Designing a minibinder against a putative molybdenum carrier protein

The target is a putative molybdenum carrier protein from Spirosoma, or possibly one domain of it.

Target sequence: MSFYPLERVISGGQTGIDQLGLEVARSLGIPTGGTAPKGYMTEDGPNQQLCDYGLIEHSSAKYPPRTRANVQQSDGTVLFGNLIGGTRQTLDFCVQERKPCCVNPNADQLRDWLVEYKIRTLNVAGNRMSGLSGEQLQQYRHVLTNALQQYAGSGR

Starting design: MKKIETKQDYIEAFKEFKKENSDLSFLEAYNAFYDIAFEYLEKVGIDAYDLIGDDSIYDELEKQ

The two are predicted to dock like this:
């Protein structure tokens, strides 16, 4: 199976895993994007910085429509955290849209999954910041960084 | 199953489910009842994603 270069990381822009995905991708020079709710809404209120990551606004201010949009616009989704609330909903959309979904992988598992499913546009989703400990966030950052670093600078 | 039409209905139904399944952890009970409620809401034509799929209702259940 041929190596497929990851080209873009997208998310919904929520606090926690969504923003972590954007931050890691940027730190590695991987292009970012995605769809946020109208107003760039997050758990912490509007976050206009998401526009700088290339996120566009959905016409709806609700979370589910933009969550479905990100799943649809990706080749697959990685999920981190407990499968609750919006994270569980993302999994449900992946099943409905028949898109690959990788749940709580370690770095080797994520790396292998990206190749297996030929992921060029990766959707990153998971728990909100309020549902994460600092230790969990550091662990997930480590997983994402290690799995994606082979694609550093891919958007040039 | 009791009728679930509102967020409060779901919360009350979850309390009963957890009481009847007291050996389950909160997270186990949440996920098990989520599946049951989702199927019910789809059958009766209520948008499950709006009613039970957001983080605010999870937060409310956790307070119980």
């Amino acid at each position: 199976m041929s190596f497929y270069p990851l080209e873009r990381v997208i998310s919904g822009g929520q606090t926690g895993i969504d923003q972590l995905g954007l931050e890691v991708a940027r730190s590695l020079g991987i292009p970012t994007g995605g769809t946020a709710p109208k107003g760039y809404m997050t758990e912490d209120g509007p976050n206009q910085q998401l526009c700088d990551y290339g996120l566009i606004e959905h016409s709806s201010a609700k979370y589910p429509p933009r969550t479905r949009a990100n799943v649809q616009q990706s080749d697959g989704t990685v999920l981190f955290g407990n499968l609750i609330g919006g994270t569980r909903q993302t999994l449900d959309f992946c099943v409905q849209e028949r898109k690959p979904c990788c749940v709580n992988p370690n770095a080797d598992q994520l790396r292998d999954w990206l190749v297996e499913y030929k992921i060029r546009t990766l959707n990153v989703a998971g728990n909100r910041m309020s549902g994460l400990s600092g230790e969990q966030l550091q662990q997930y950052r480590h997983v994402l960084t290690n799995a994606l670093q082979q694609y550093a600078g891919s958007g040039r | 199953m009791k009728k679930i039409e509102t967020k409060q209905d779901y919360i009350e139904a979850f309390k009963e489910f957890k009481k009847e399944n007291s050996d389950l952890s909160f997270l186990e009970a949440y996920n098990a009842f989520y599946d049951i409620a989702f199927e019910y809401l789809e059958k009766v034509g209520i948008d499950a994603y709006d009613l039970i799929g957001d983080d605010s209702i999870y937060d409310e259940l956790e307070k119980q």

The starting design is a 64-residue helical minibinder with no reliably predicted position on the target. Nothing here is measured in a lab: every structure and outcome is computed. Each trial mutates the binder and compares it with the parent sequence, the best design up to that point.

Trial 1. Would swapping the parent sequence for the L27R, Y30L variant improve our hit? Result: No, a predicted setback. Helix 2 trades a leucine for a positive charge and an aromatic ring for a leucine. Neither version docks convincingly, so contacts cannot explain the drop.

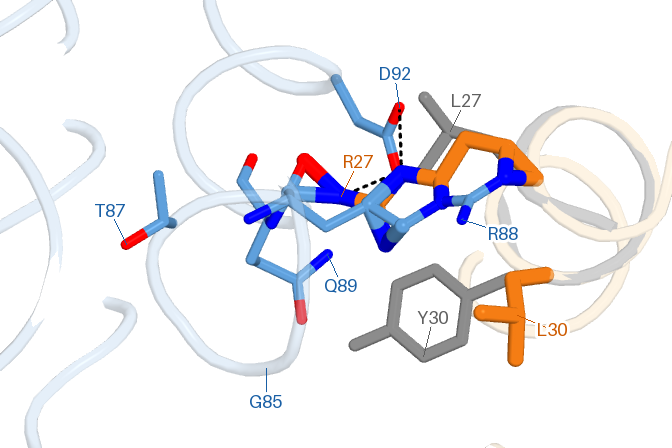
L27R and Y30L overlaid near target G85, R88 and D92, with old side chains gray, new ones orange and target residues blue. Throughout, dashed lines are the polar contacts of just the one model drawn; only those that persist from model to model count as bonds in the text.

Trial 2. How would binding shift if the binder took on D35E, Y49K and D59N? Result: It is predicted to weaken. These lengthen an acid in helix 2, replace a ring with lysine in helix 3 and neutralize an acid in helix 4. The binder still has no definite placement.

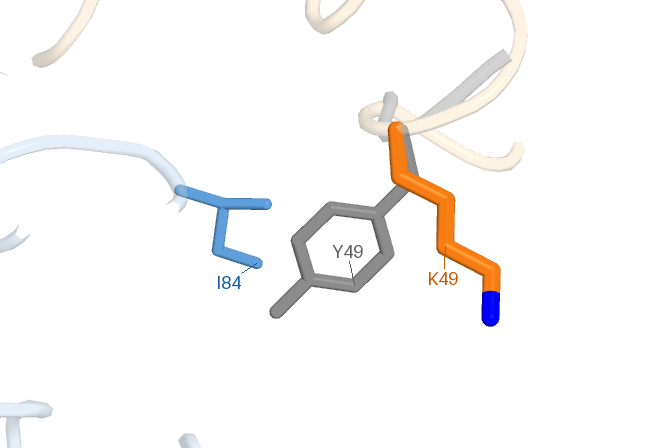
Y49K overlaid near target I84.

Trial 3. Would the binder bind better or worse after Y34W and Y49G? Result: Worse, by prediction. One ring grows and another disappears. Glycine can loosen a helix, but there are no trustworthy contacts to point to a cause.

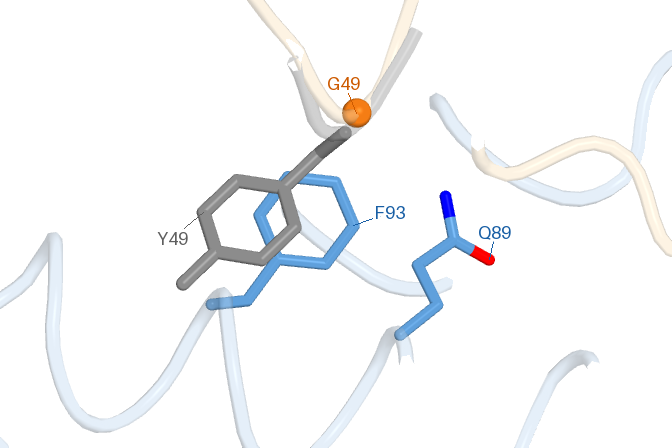
Y49G overlaid near target Q89 and F93.

Trial 4. Would the D35S, Y49F, D55N variant improve on the parent sequence? Result: No, a computed setback. Two negative charges and a tyrosine hydroxyl go, and the docking remains too uncertain to interpret.

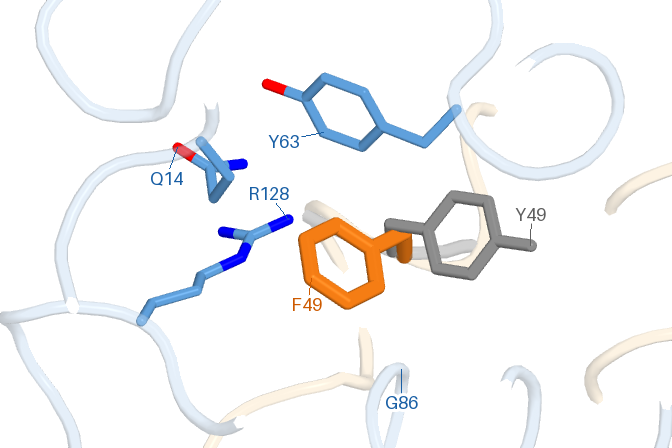
Y49F overlaid near target Y63, G86 and R128.

Trial 5. How would binding respond to F38K and G53S? Result: It is predicted to strengthen, and the binder now settles on a definite site. K38, in helix 2, forms a salt bridge with target D92, which phenylalanine cannot do. S53, in helix 3, rests against target Q89 and makes a backbone-to-backbone hydrogen bond with target G86. Either mutation could be responsible, and both enter the parent sequence.

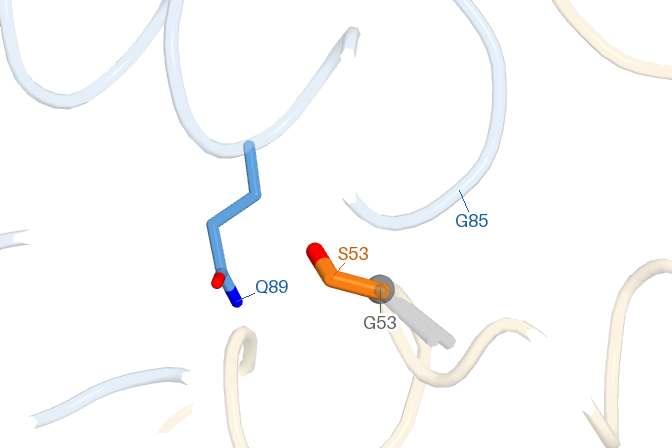
G53S beside target G85 and Q89.

Trial 6. Would binding be better or worse after K38N, S53E and Y58K? Result: Much worse in the prediction, with the placement uncertain again. Asparagine cannot keep the salt bridge to target D92, glutamate may crowd the close approach to target G86, and lysine removes the helix 4 ring that lies against target I84.

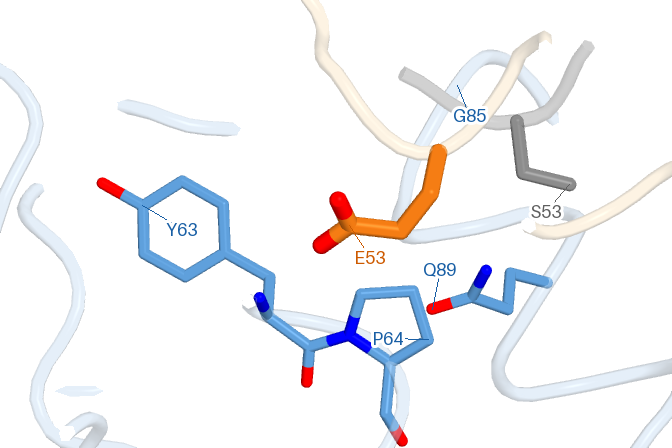
S53E overlaid near target P64, G85 and Q89.

Trial 7. Would swapping in the S53D, D59A variant improve our hit? Result: No, a predicted setback, and the docking becomes unreliable. Alanine gives up D59's salt bridge with target R128. Aspartate at 53, like glutamate before it, may be a poor fit so near the target's backbone.

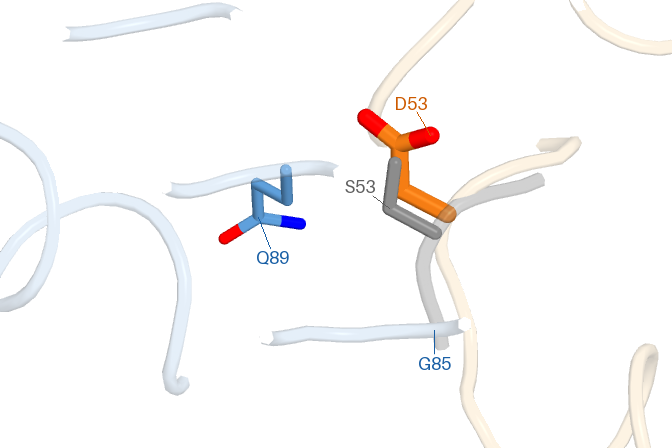
S53D beside target G85 and Q89.

Trial 8. How would binding shift with Y30W, Y34R and Y49R? Result: It is predicted to weaken greatly, leaving no dependable pose. In the parent sequence, Y30 touches target I84 and hydrogen-bonds to the G85 backbone. Y34 lies against target R88 and hydrogen-bonds to D92, while Y49 spans target Q89, D92, F93 and Q96. Tryptophan may be too bulky, and the arginines lose the rings while probably bringing positive charge toward target R88 and R68.

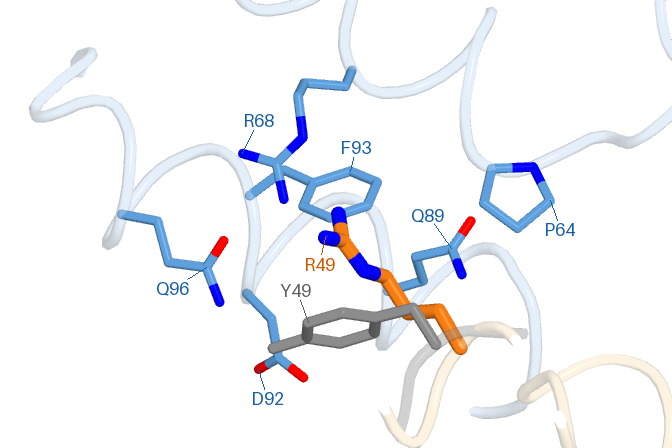
Y49R overlaid near target R68, Q89, D92 and F93.

Trial 9. Would the binder do better or worse after Y30R, Y34L and Y58E? Result: Far worse, as modelled, with no settled placement. Both tyrosines that cover target I84 become charged, a likely mismatch for a hydrophobic side chain. Leucine at 34 also lacks a hydroxyl to offer target D92.

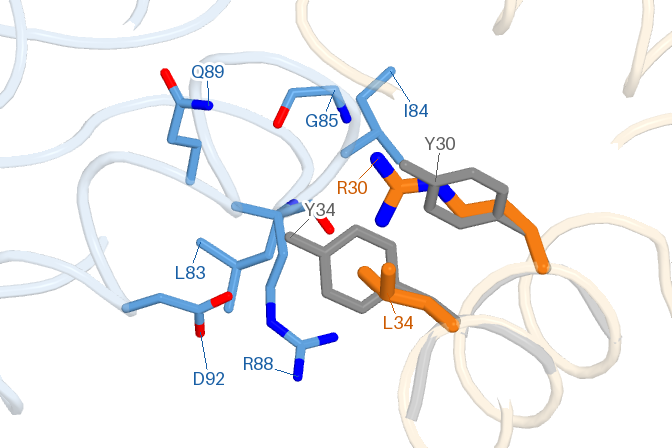
Y30R and Y34L overlaid near target I84, R88 and D92.

Trial 10. Would the Y30I, K38E variant be an improvement? Result: No, a large predicted setback that leaves the pose in doubt. Glutamate at 38 would face target D92 with like charge, plausibly turning attraction into repulsion. Isoleucine at 30 stays hydrophobic but cannot supply tyrosine's side-chain hydrogen bond.

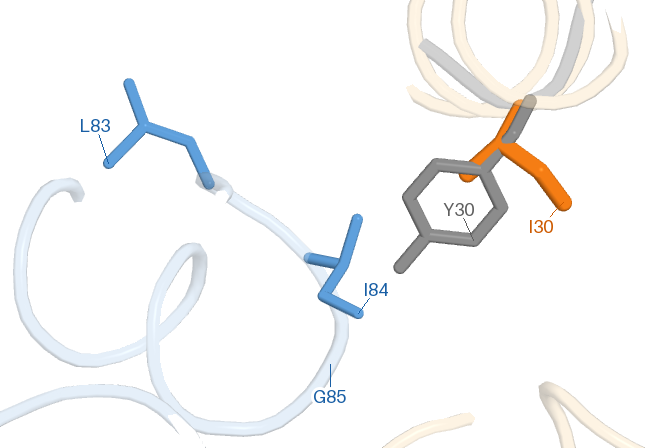
Y30I overlaid near target L83, I84 and G85.

Trial 11. How would binding change if the binder took on N31Q, I52L and D59E? Result: It is expected to strengthen. N31, in helix 2, only grazes target L83 and R88, whereas the longer Q31 hydrogen-bonds to R88 and the L83 backbone. L52 newly brushes target G85. E59 loses the bridge to target R128 and sits near target E43, a like charge. Elsewhere, binder Y49 leaves target D92 for P64 and R68, and binder D50 comes against target K62. The gains apparently outweigh the losses, and all three mutations are kept.

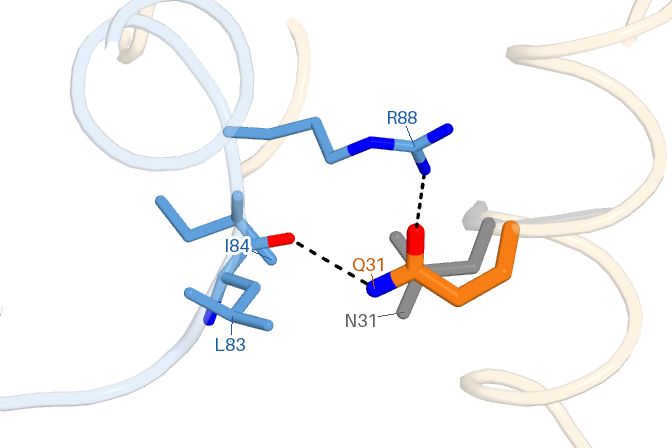
N31Q beside target L83, I84 and R88.

Trial 12. Would binding be better or worse after K38S, D55Y and Y58V? Result: Far worse, by prediction, and the site is no longer clear. Serine forfeits the salt bridge to target D92. D55, in helix 4, pairs with target R128 and hydrogen-bonds to the G86 backbone, a role that a bulky, neutral ring probably cannot fill. Valine offers target I84 less surface than tyrosine does.

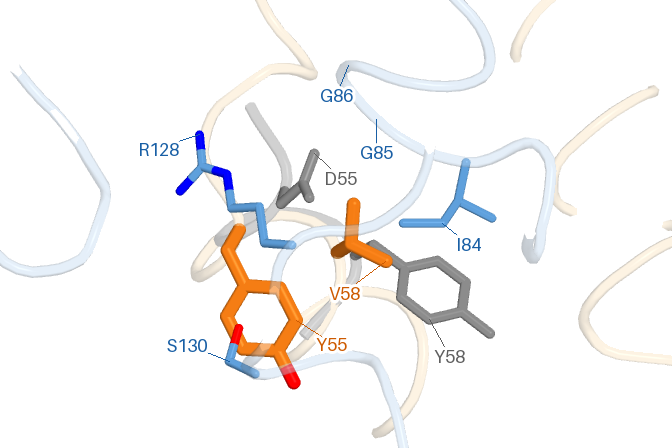
D55Y and Y58V overlaid near target I84, G86 and R128.

Trial 13. Would trading the parent sequence for the Y49L, D50E variant improve our hit? Result: No, a large computed setback, with docking uncertain. Y49 lies against target P64 and F93 and hydrogen-bonds to R68, and leucine has neither its ring nor its hydroxyl. Glutamate at 50 retains the charge that pairs with target K62, making Y49L the likelier cause.

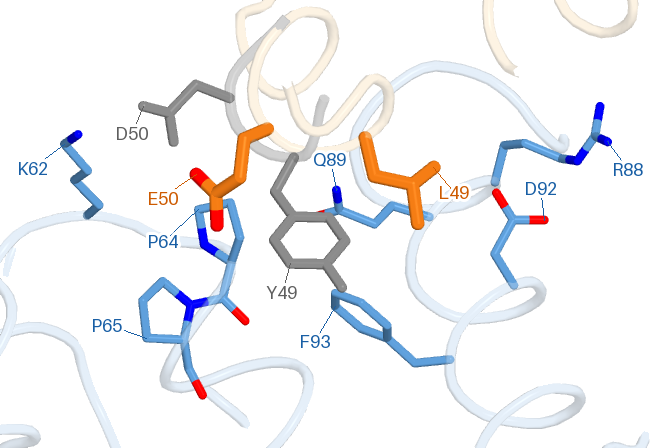
Y49L and D50E overlaid near target K62, P64 and F93.

Trial 14. How would binding shift with Q8E and I11K? Result: It is predicted to strengthen. Neither helix 1 position has a lasting target contact before or after, so the effect is presumably indirect. Binder L27 now meets target N82, and E59 gains a salt bridge to target R128 and a hydrogen bond to S130. Meanwhile, binder D55 loses its bridge to R128, and Y30 and Q31 lose their hydrogen bonds to target G85 and R88, respectively. Both mutations carry forward.

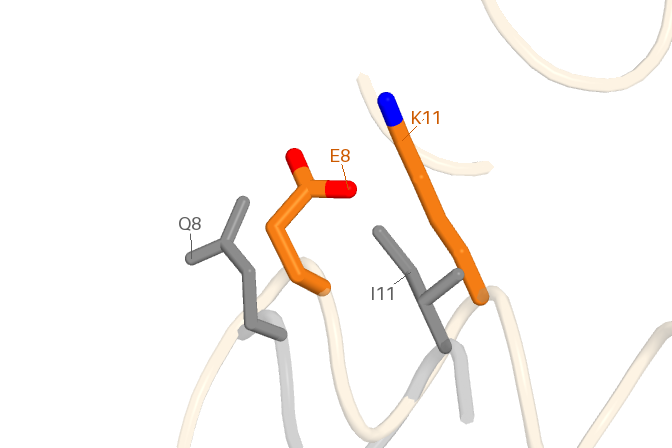
Q8E and I11K, with no target residue near enough to draw.

Trial 15. Would the binder bind better or worse after D50N, Y58L and E59R? Result: Much worse, as computed, with no clear pose. Asparagine removes the charge paired with target K62, and arginine would confront target R128 with another positive charge. Leucine may also cover target I84 less well than a ring.

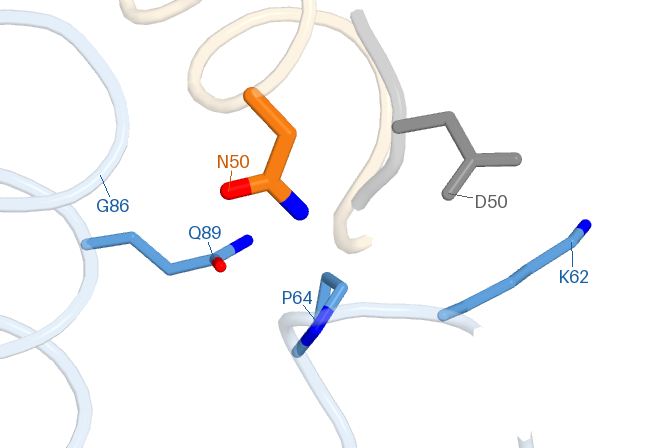
D50N overlaid near target K62, P64 and Q89.

Trial 16. Would the Y34N, D54P, D55E variant improve our hit? Result: No, a large predicted setback, and the placement becomes doubtful. Asparagine is probably too short to match Y34's contacts with target R88 and D92. Proline constrains the binder loop that skims target G85, and the longer acid at 55 may misalign the hydrogen bond to the target G86 backbone.

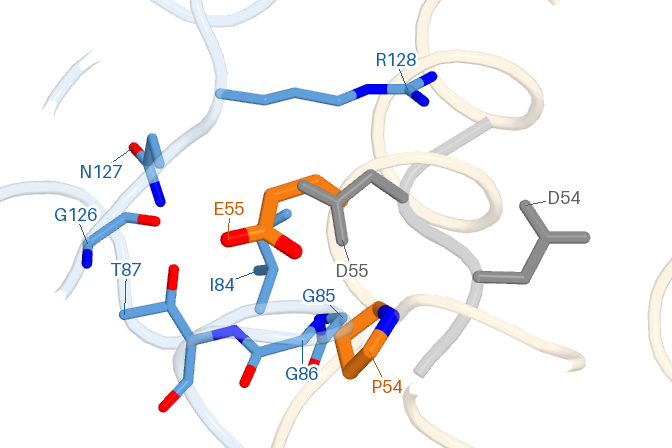
D54P and D55E overlaid near target G85, G86 and R128.

Trial 17. How would binding respond to S25E, A48G and D50E? Result: It is expected to strengthen. Loop positions 25 and 48 make no consistent target contact in either design, and E50 touches and pairs with target K62 just as D50 does. The contacts therefore leave the gain unexplained. All three mutations are kept, and the tolerance of D50E adds to the case against Y49L in trial 13.

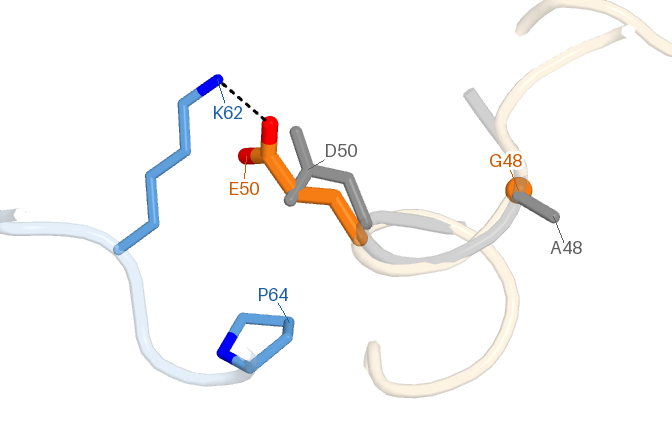
D50E and A48G near target K62 and P64.

Trial 18. Would binding be better or worse after F17Y, Y49L and Q64E? Result: Far worse in the prediction, with no reliable docking. Binder F17, in helix 1, and Q64, at the chain's end, have no regular target contact. Suspicion again falls on losing Y49's fit against target P64, R68 and F93.

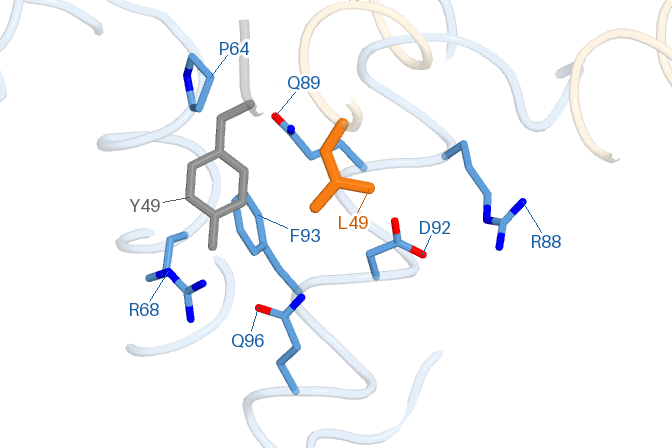
Y49L overlaid near target P64, R68 and F93.

The best design is the one from trial 17. It carries Q8E, I11K, S25E, N31Q, F38K, A48G, D50E, I52L, G53S and D59E, and is predicted to bind far better than the start, through a confidently modelled interface.

Final design: MKKIETKEDYKEAFKEFKKENSDLEFLEAYQAFYDIAKEYLEKVGIDGYELLSDDSIYEELEKQ

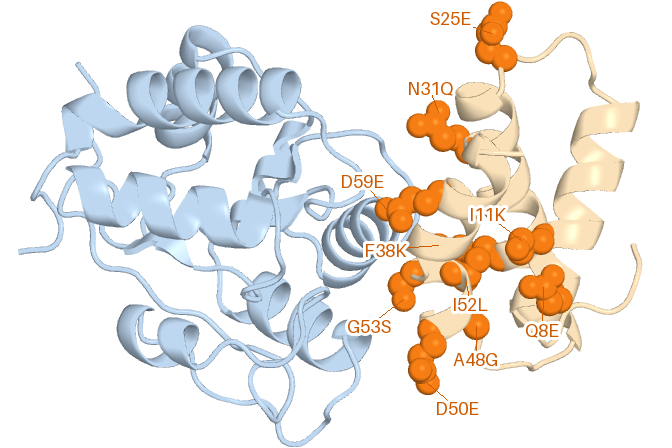
The final complex, with the target pale blue, the binder pale orange and side chains that differ from the start as orange spheres.

What does this target want? The predictions favor a binder whose tyrosines lie across the target surface: Y30 and Y58 on target I84, Y34 on R88 and D92, and Y49 on P64 and F93 with a hydrogen bond to R68. Around them they favor complementary charges, with lysine at 38 for target D92 and acids at 35, 50 and 59 for target R88, K62 and R128. Near the target's G86 backbone they favor a small serine at 53 and a short aspartate at 55, while leucine at 27 rests against target N82.

The predictions disfavor replacing those tyrosines, neutralizing or reversing the paired charges, and putting an acid at 53. Every trial changes several residues together, so these preferences are inferences from combinations.